# Exploring a minibinder against a bacterial tRNA nucleotidyltransferase

The target, a bacterial tRNA nucleotidyltransferase or possibly one domain of it: MIASDVVAFYDRCEATGIWIDGGWSVDALLGEETRPHADLDIAIETRHLPVLHQLLEADGYALVPRDDTTDWNFVLGDTHGRRIDIHAFVFNETGAGILGPPENNHAYPPGSLTGRGKILNREVRCIAPEHLVRFHIGYEPRETDRHDVKLLCERFNIPPPAEYL

The starting binder, 90 residues long: NEEFRRRREELEREFEERVEKIRREFLSNMRGALEDLREVIKSGSADEEKRKRLIEYLIGLQAFYLYRVMFRYKRLMRELAEAEEEERRQ

The two are predicted to dock like this:
Amino acid sequence: MIASDVVAFYDRCEATGIWIDGGWSVDALLGEETRPHADLDIAIETRHLPVLHQLLEADGYALVPRDDTTDWNFVLGDTHGRRIDIHAFVFNETGAGILGPPENNHAYPPGSLTGRGKILNREVRCIAPEHLVRFHIGYEPRETDRHDVKLLCERFNIPPPAEYL
Amino acid sequence: NEEFRRRREELEREFEERVEKIRREFLSNMRGALEDLREVIKSGSADEEKRKRLIEYLIGLQAFYLYRVMFRYKRLMRELAEAEEEERRQ
């Protein structure tokens, strides 16, 4: 997917509201496309997901079967090779965005869904910089992870995590 | 025909089992959230924001349950259509 695809998709989803996540959230916070991105990660409130599903089905998107598909995290793809990785959540009383059953303890931390960035000339909601850096922890860093964390830490004056030193 | 009928019954049973599991999870989570709300009300706390967030969370849990059932139903319909198409080719 390229930046113009992301802007078109974000505008399409205005009625449901979304947050840009993943690699495009990095580039949105930096204000430029810093590397190629295969897909687009988004977060959406579950209460709006039926409308989003309906809009995307009308545009030719369908479920892409994957071994890790769940009712709240799944991939929709169109006939042009565009892929949207959907993360559906529910805000709880602390402001956390709960991903899936509450007992799984998977969540967007409180305050993480407060980022504001830009893709081309379009302002977008995304992941807050400090939280986005933290989302890169807990696994062996890949080259794209090192790229993303370095740029975020430099731009936003965030101390790099130990795994990235 | 017999193979299709068996496949249909299997898919419908799997759907019913999954929805029943989702229902039990929903009722358990709703009970917990309602107890939290009751405690805020009983405490006499004027914390309006916490009460509003708990109510919105209850609404969100409801939407989560409904969406999960809808997702499973759509999957069942797709699987039944695929099985019916396969039978027609035979």

The target site combines a largely nonpolar patch (L49, P50, W72, F74, V90 and P101) with charged residues, including the acidic D71, E93 and E103 and the basic R47. The binder meets it mostly through helix 2, while helix 1 passes near target P102 and E103.

Every structure and binding outcome here is predicted by computer, and none has been measured. Each trial is compared with the baseline, the best design up to that point, and changes are always made to the binder.

## Trial 1: R53Y

Binder R53, on helix 2, rests against target E93 and hydrogen-bonds to its backbone. With tyrosine there, computed binding goes down sharply. No reliable binding arrangement emerges, so the cause is uncertain, but a bulky neutral ring may be a poor substitute for a flexible positive side chain beside this acidic loop.

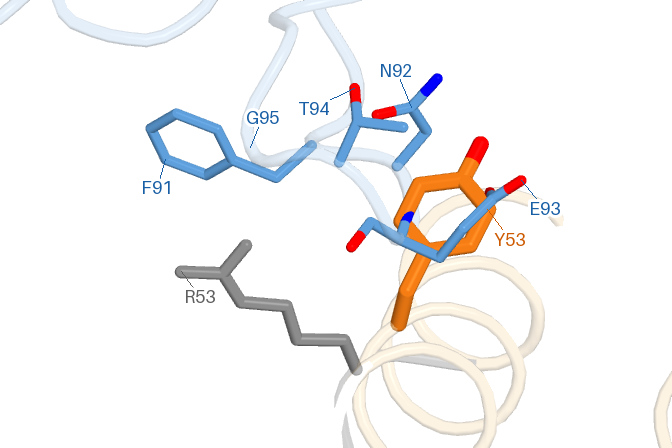
R53Y overlaid on the baseline pose near target E93 and T94, with the old side chain gray, the new one orange and target residues blue. Dashes in these pictures mark polar contacts in a single prediction; the description keeps to bonds found in a majority of the models.

## Trial 2: Y57K+F71K

On helix 2, binder Y57 lies against target V90 and N92, and binder F71 against target D71 and F74. The double lysine variant is a far poorer predicted binder and cannot be placed on the target with confidence. Losing aromatic packing may be responsible, though neither change can be blamed individually.

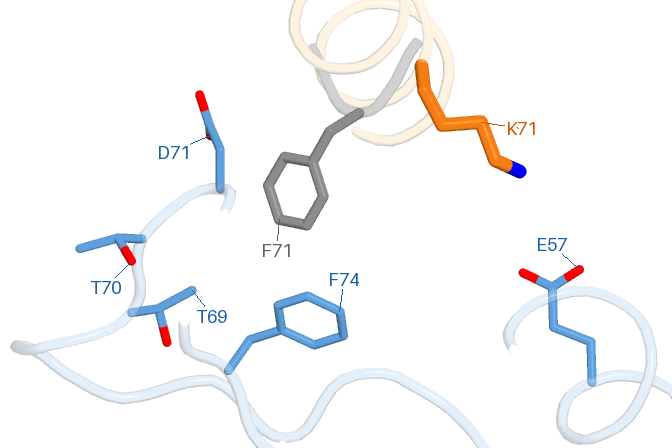
F71K overlaid on the baseline pose near target E57, D71 and F74.

## Trial 3: M70I

Binder M70 sits on helix 2 without a lasting target contact. Isoleucine leaves computed binding about level, and the baseline stays. It makes no regular contact either, so the interface probably feels little of this nonpolar exchange.

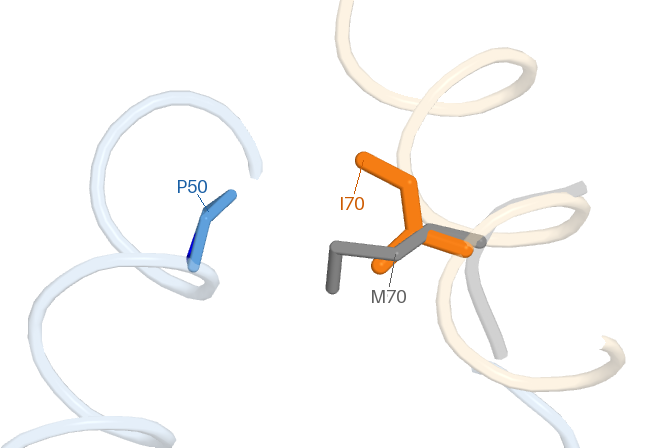
M70I with target P50.

## Trial 4: R53K

Lysine replaces the binder arginine that touches target E93 and bonds to its backbone. The variant performs about equally in silico and is not kept. Lysine loses the hydrogen bond but still leans on E93. Alongside trial 1, this suggests that a long, positive side chain matters more than that particular bond.

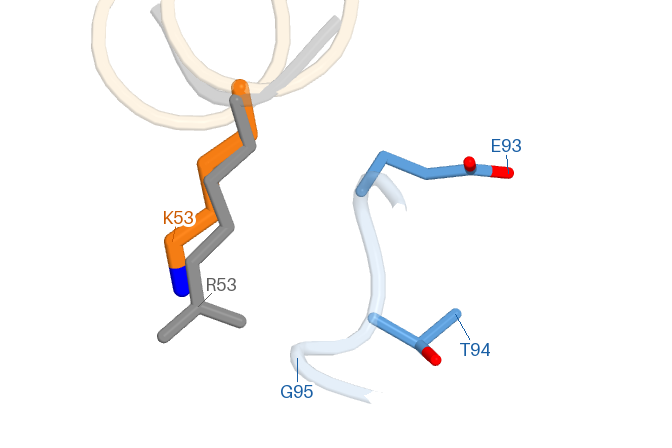
R53K beside target E93, T94 and G95.

## Trial 5: S28R

Binder S28, on helix 1, has no consistent partner on the target. Arginine is computed to be favorable, and S28R enters the baseline. The new side chain forms a salt bridge with target E103, and elsewhere binder R75 picks up target L63. Arginine probably helps by carrying a positive charge to an acid that serine is too short to reach.

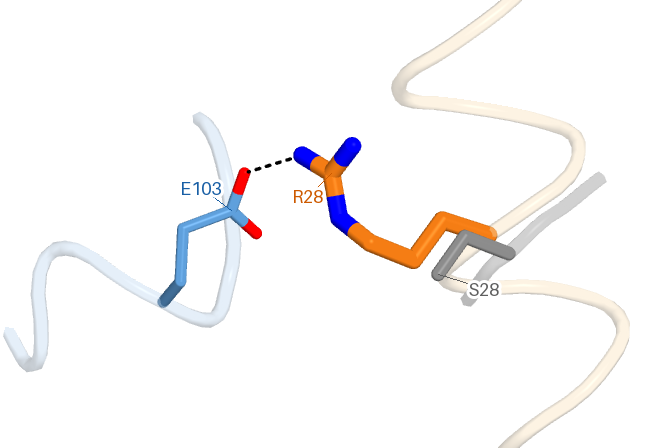
S28R with target E103.

## Trial 6: F64Y

Binder F64, on helix 2, nestles among target T46, W72, G100 and P101. Tyrosine, which adds only a hydroxyl, underperforms in silico and is dropped. The ring keeps target T46 and G100 and gains V90, but loses W72 and P101. Added packing by binder E25 and Y67 does not compensate. The hydroxyl may be too polar, or take up too much room, for this spot.

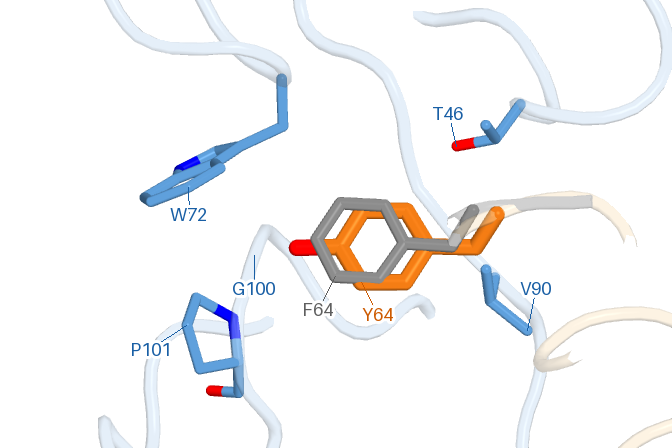
F64Y among target T46, W72, V90, G100 and P101.

## Trial 7: F71M+R78T

In the current baseline, binder F71 touches target L63, T69, D71 and F74, while binder R78, farther along helix 2, also meets L63. Computed binding goes up, and both changes are carried forward.

The methionine only grazes target D71, and the threonine has no regular partner. Binder Y67 trades packing with target F74 for H53 and D71, and binder E25 reaches target P101. Binder K74 and R75 let go of target E57 and L63, respectively. With so much lost, the contacts do not readily explain the gain, and neither change can claim it alone.

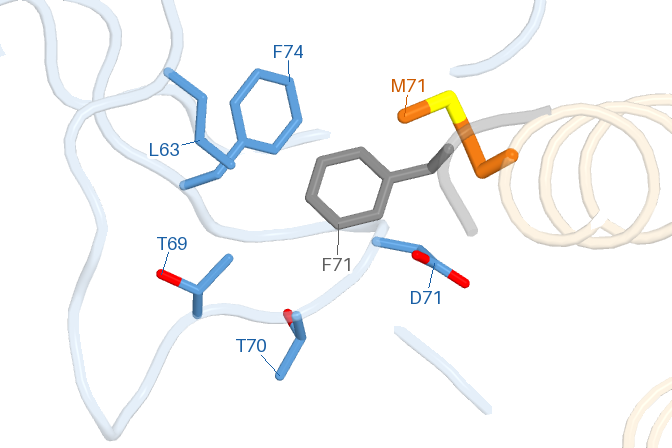
F71M near target L63, T69, D71 and F74.

## Trial 8: R72M

Binder R72, on helix 2, forms a salt bridge with target D71. Methionine makes a poorer predicted binder, so arginine stays. The position loses its hold on the target, while binder R53 gains a hydrogen bond to the backbone of target E93. The missing bridge is a tempting explanation, but one substitution cannot separate losing arginine from adding methionine.

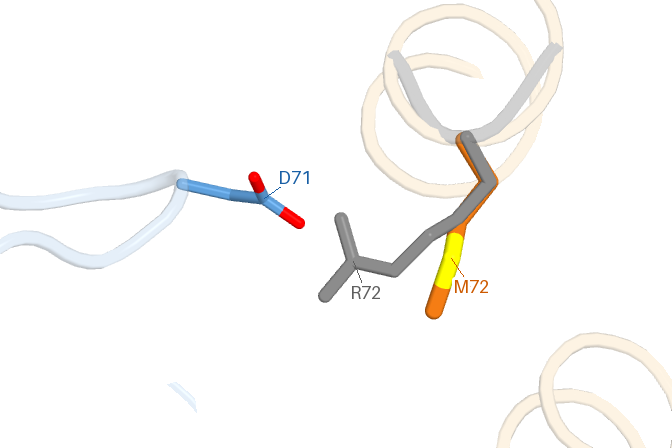
R72M with target D71.

## Trial 9: Q62V+Y67W

Both positions lie on helix 2. Binder Q62 has no stable target contact, whereas binder Y67 touches target L49, P50, H53 and D71 and hydrogen-bonds to H53. The pair outperforms the baseline in silico and replaces it.

Tryptophan keeps those packing partners, adds target F74 and hydrogen-bonds to the D71 backbone instead of H53. Valine remains unengaged, and binder E25 leaves target P101. The larger ring plausibly covers the nonpolar patch more fully, although its effect is not isolated from that of Q62V.

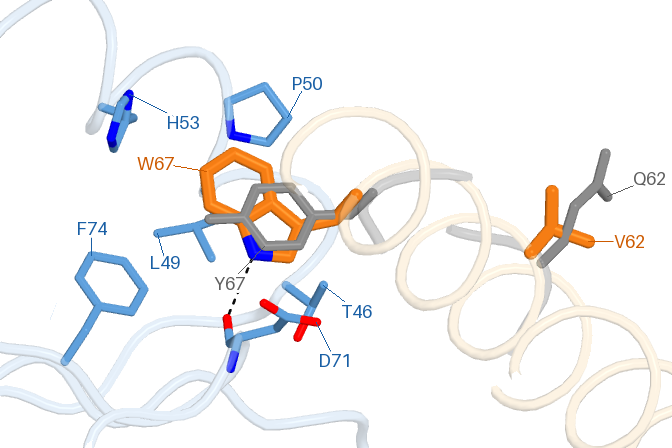
Y67W and Q62V with target L49, P50, H53, D71 and F74.

## Trial 10: R23E+A83L

Neither binder R23, on helix 1, nor A83, on helix 2, holds on to the target. Computed binding hardly moves, and the pair is left behind. The new residues also lack partners, which probably explains why even a charge reversal passes unnoticed.

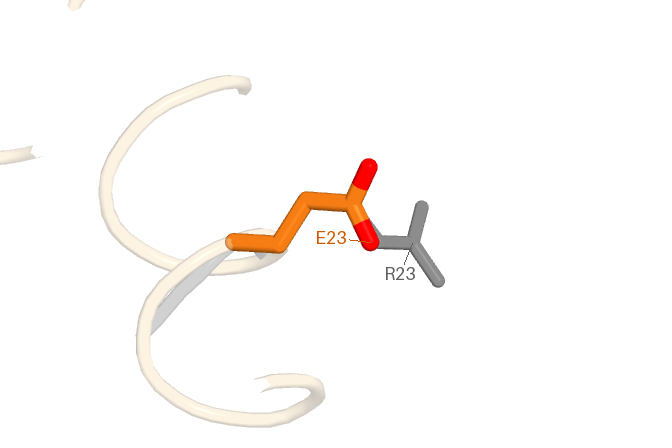
R23E, with no target residue close enough to draw.

## Trial 11: A63D

Binder A63, on helix 2, tucks against target R47. Aspartate is computed to be unfavorable and is not adopted. It still touches R47 but forms no salt bridge, and the baseline's bridge from binder E56 to that arginine disappears. Binder R53 also loses a hydrogen bond to the backbone of target T94. A larger, charged group may disturb this close fit despite the opposite charge next door.

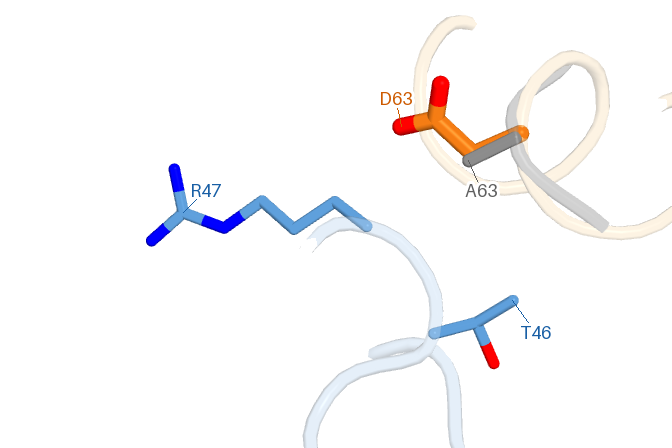
A63D beside target T46 and R47.

## Trial 12: G44A+K50R

Binder G44 lies in the loop between the helices and K50 early in helix 2, neither in sustained contact with the target. This variant underperforms heavily in silico and is discarded.

The new residues gain no lasting contacts, but the binder shifts position. Its R28 loses the bridge to target E103, and its N29 loses both packing with target P102 and a hydrogen bond to E103. Perhaps the turn needs glycine's backbone freedom to align the helices, though K50R could also contribute.

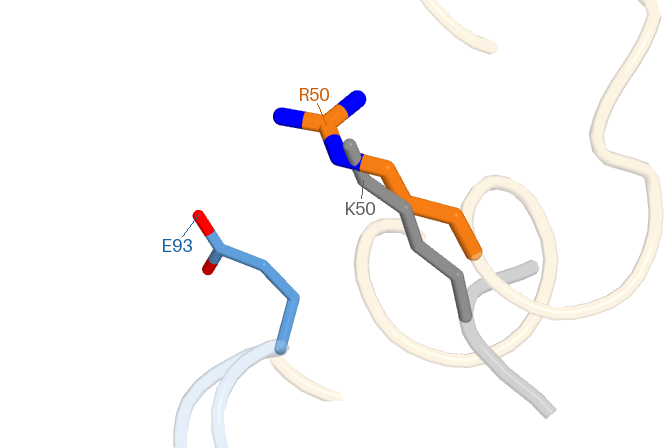
K50R with target E93.

## Trial 13: Y73K+R75M

Binder Y73 and R75, on helix 2, have no persistent target partners in this baseline. The changes are computed to be roughly neutral and are not retained. Neither replacement engages the target, consistent with positions that contribute little to the interface.

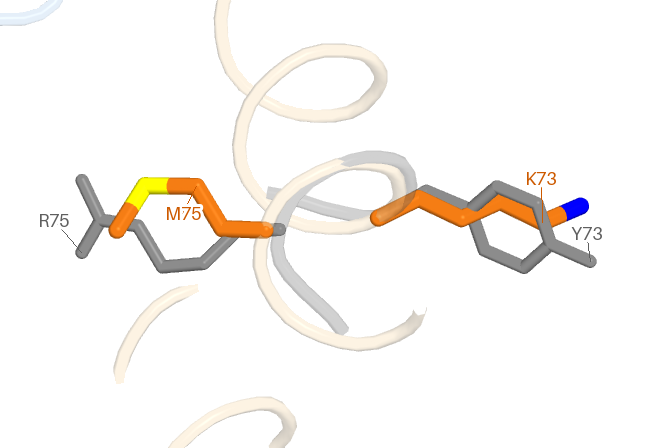
Y73K and R75M, with no target residue within drawing range.

## Trial 14: N29D+R72Q

Binder N29, on helix 1, touches target P102 and hydrogen-bonds to E103, while binder R72 pairs with target D71. Computed binding goes down, so the baseline stands. Aspartate keeps P102 but loses the hydrogen bond and puts a negative charge beside E103, and glutamine only brushes D71. Repulsion between the acids is a plausible cause, but N29D is not tested alone.

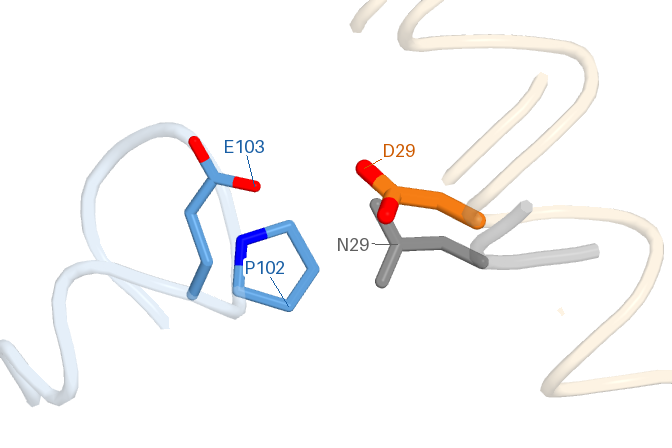
N29D beside target P102 and E103.

## Trial 15: R72A

Alanine replaces the binder arginine that bridges to target D71. The result is a comparable predicted binder, and the baseline is unchanged. The bridge is gone, and binder R53 moves its backbone hydrogen bond from target T94 to E93. The bridge therefore seems dispensable. The setback in trial 8 may reflect something about methionine itself that the contacts do not reveal.

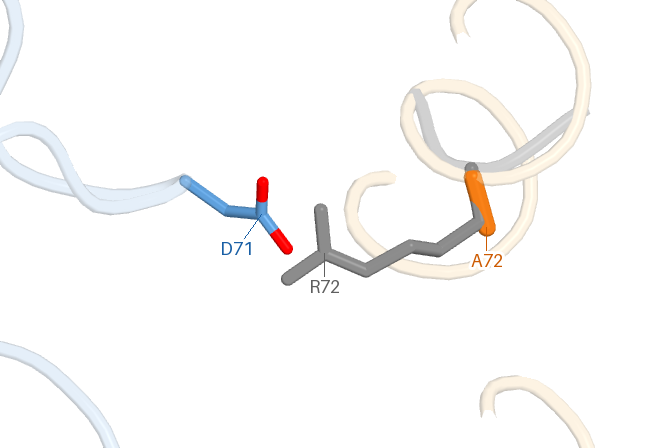
R72A with target D71.

## Trial 16: F15Y+E79Y

Binder F15, on helix 1, and E79, on helix 2, both lack regular contact with the target. Tyrosines make little difference in silico and are not carried forward. Neither finds a partner, so they presumably have little chance to affect the interface.

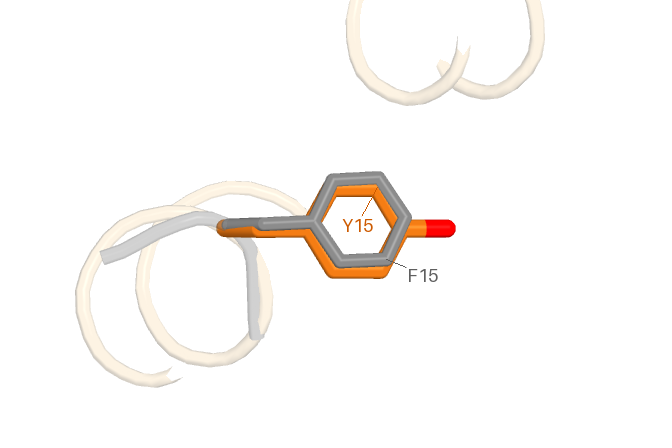
F15Y, with no target residue near enough to show.

## Trial 17: E56D+F64L

On helix 2, binder E56 forms a salt bridge with target R47, and binder F64 sits among target T46, W72, G100 and P101. Computed binding stays about the same, as does the baseline. The shorter aspartate loses the bridge, and leucine retains only T46 and G100. Unless the changes offset each other, that bridge appears optional, and position 64 seems to tolerate a smaller nonpolar group better than tyrosine.

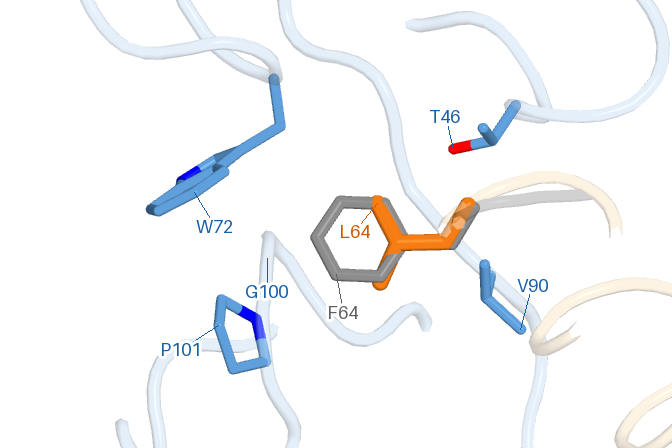
F64L among target T46, W72, V90, G100 and P101.

## The resulting design

The best design comes from trial 9 and carries S28R+Q62V+Y67W+F71M+R78T. It is a far better predicted binder than the start, with a confidently modelled interface.

Its sequence: NEEFRRRREELEREFEERVEKIRREFLRNMRGALEDLREVIKSGSADEEKRKRLIEYLIGLVAFYLWRVMMRYKRLMTELAEAEEEERRQ

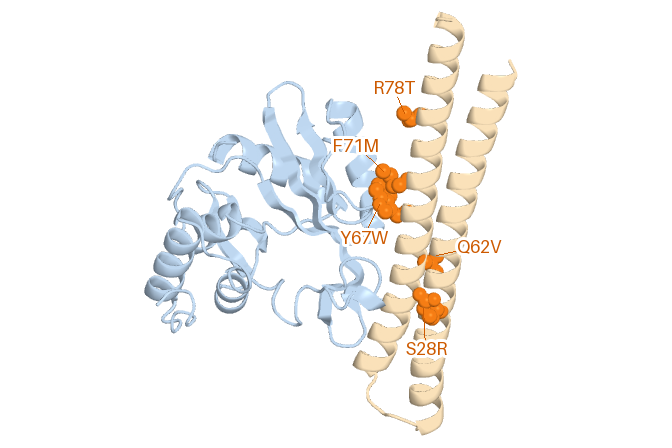
The whole final complex, with the target pale blue, the binder pale orange and side chains that differ from the start as orange spheres.

## What this target wants from a binder

The predictions favor nonpolar packing along the middle of helix 2. Tryptophan at binder position 67, introduced together with V62, spans target L49, P50, H53, D71 and F74. Binder position 64 suits phenylalanine and appears to accept leucine, while position 63 prefers alanine to aspartate. Binder Y57 covers target V90 and N92, though it is never changed alone. Binder position 71 need not be aromatic, at least alongside R78T.

Around this core, the predictions favor positive or neutral polar side chains facing the target's acids: arginine at binder position 28 and asparagine at 29 for target E103, and arginine or lysine at binder position 53 for target E93. Binder R68 bridges to target D71 but is untested, while the bridges from binder E56 and R72 look expendable.

The single changes to avoid, according to the predictions, are R53Y, A63D, F64Y and R72M. The combinations Y57K+F71K, N29D+R72Q and G44A+K50R are also computed to be unfavorable. The last of these is a reminder that residues with no direct hold on the target can still influence how the binder sits on it.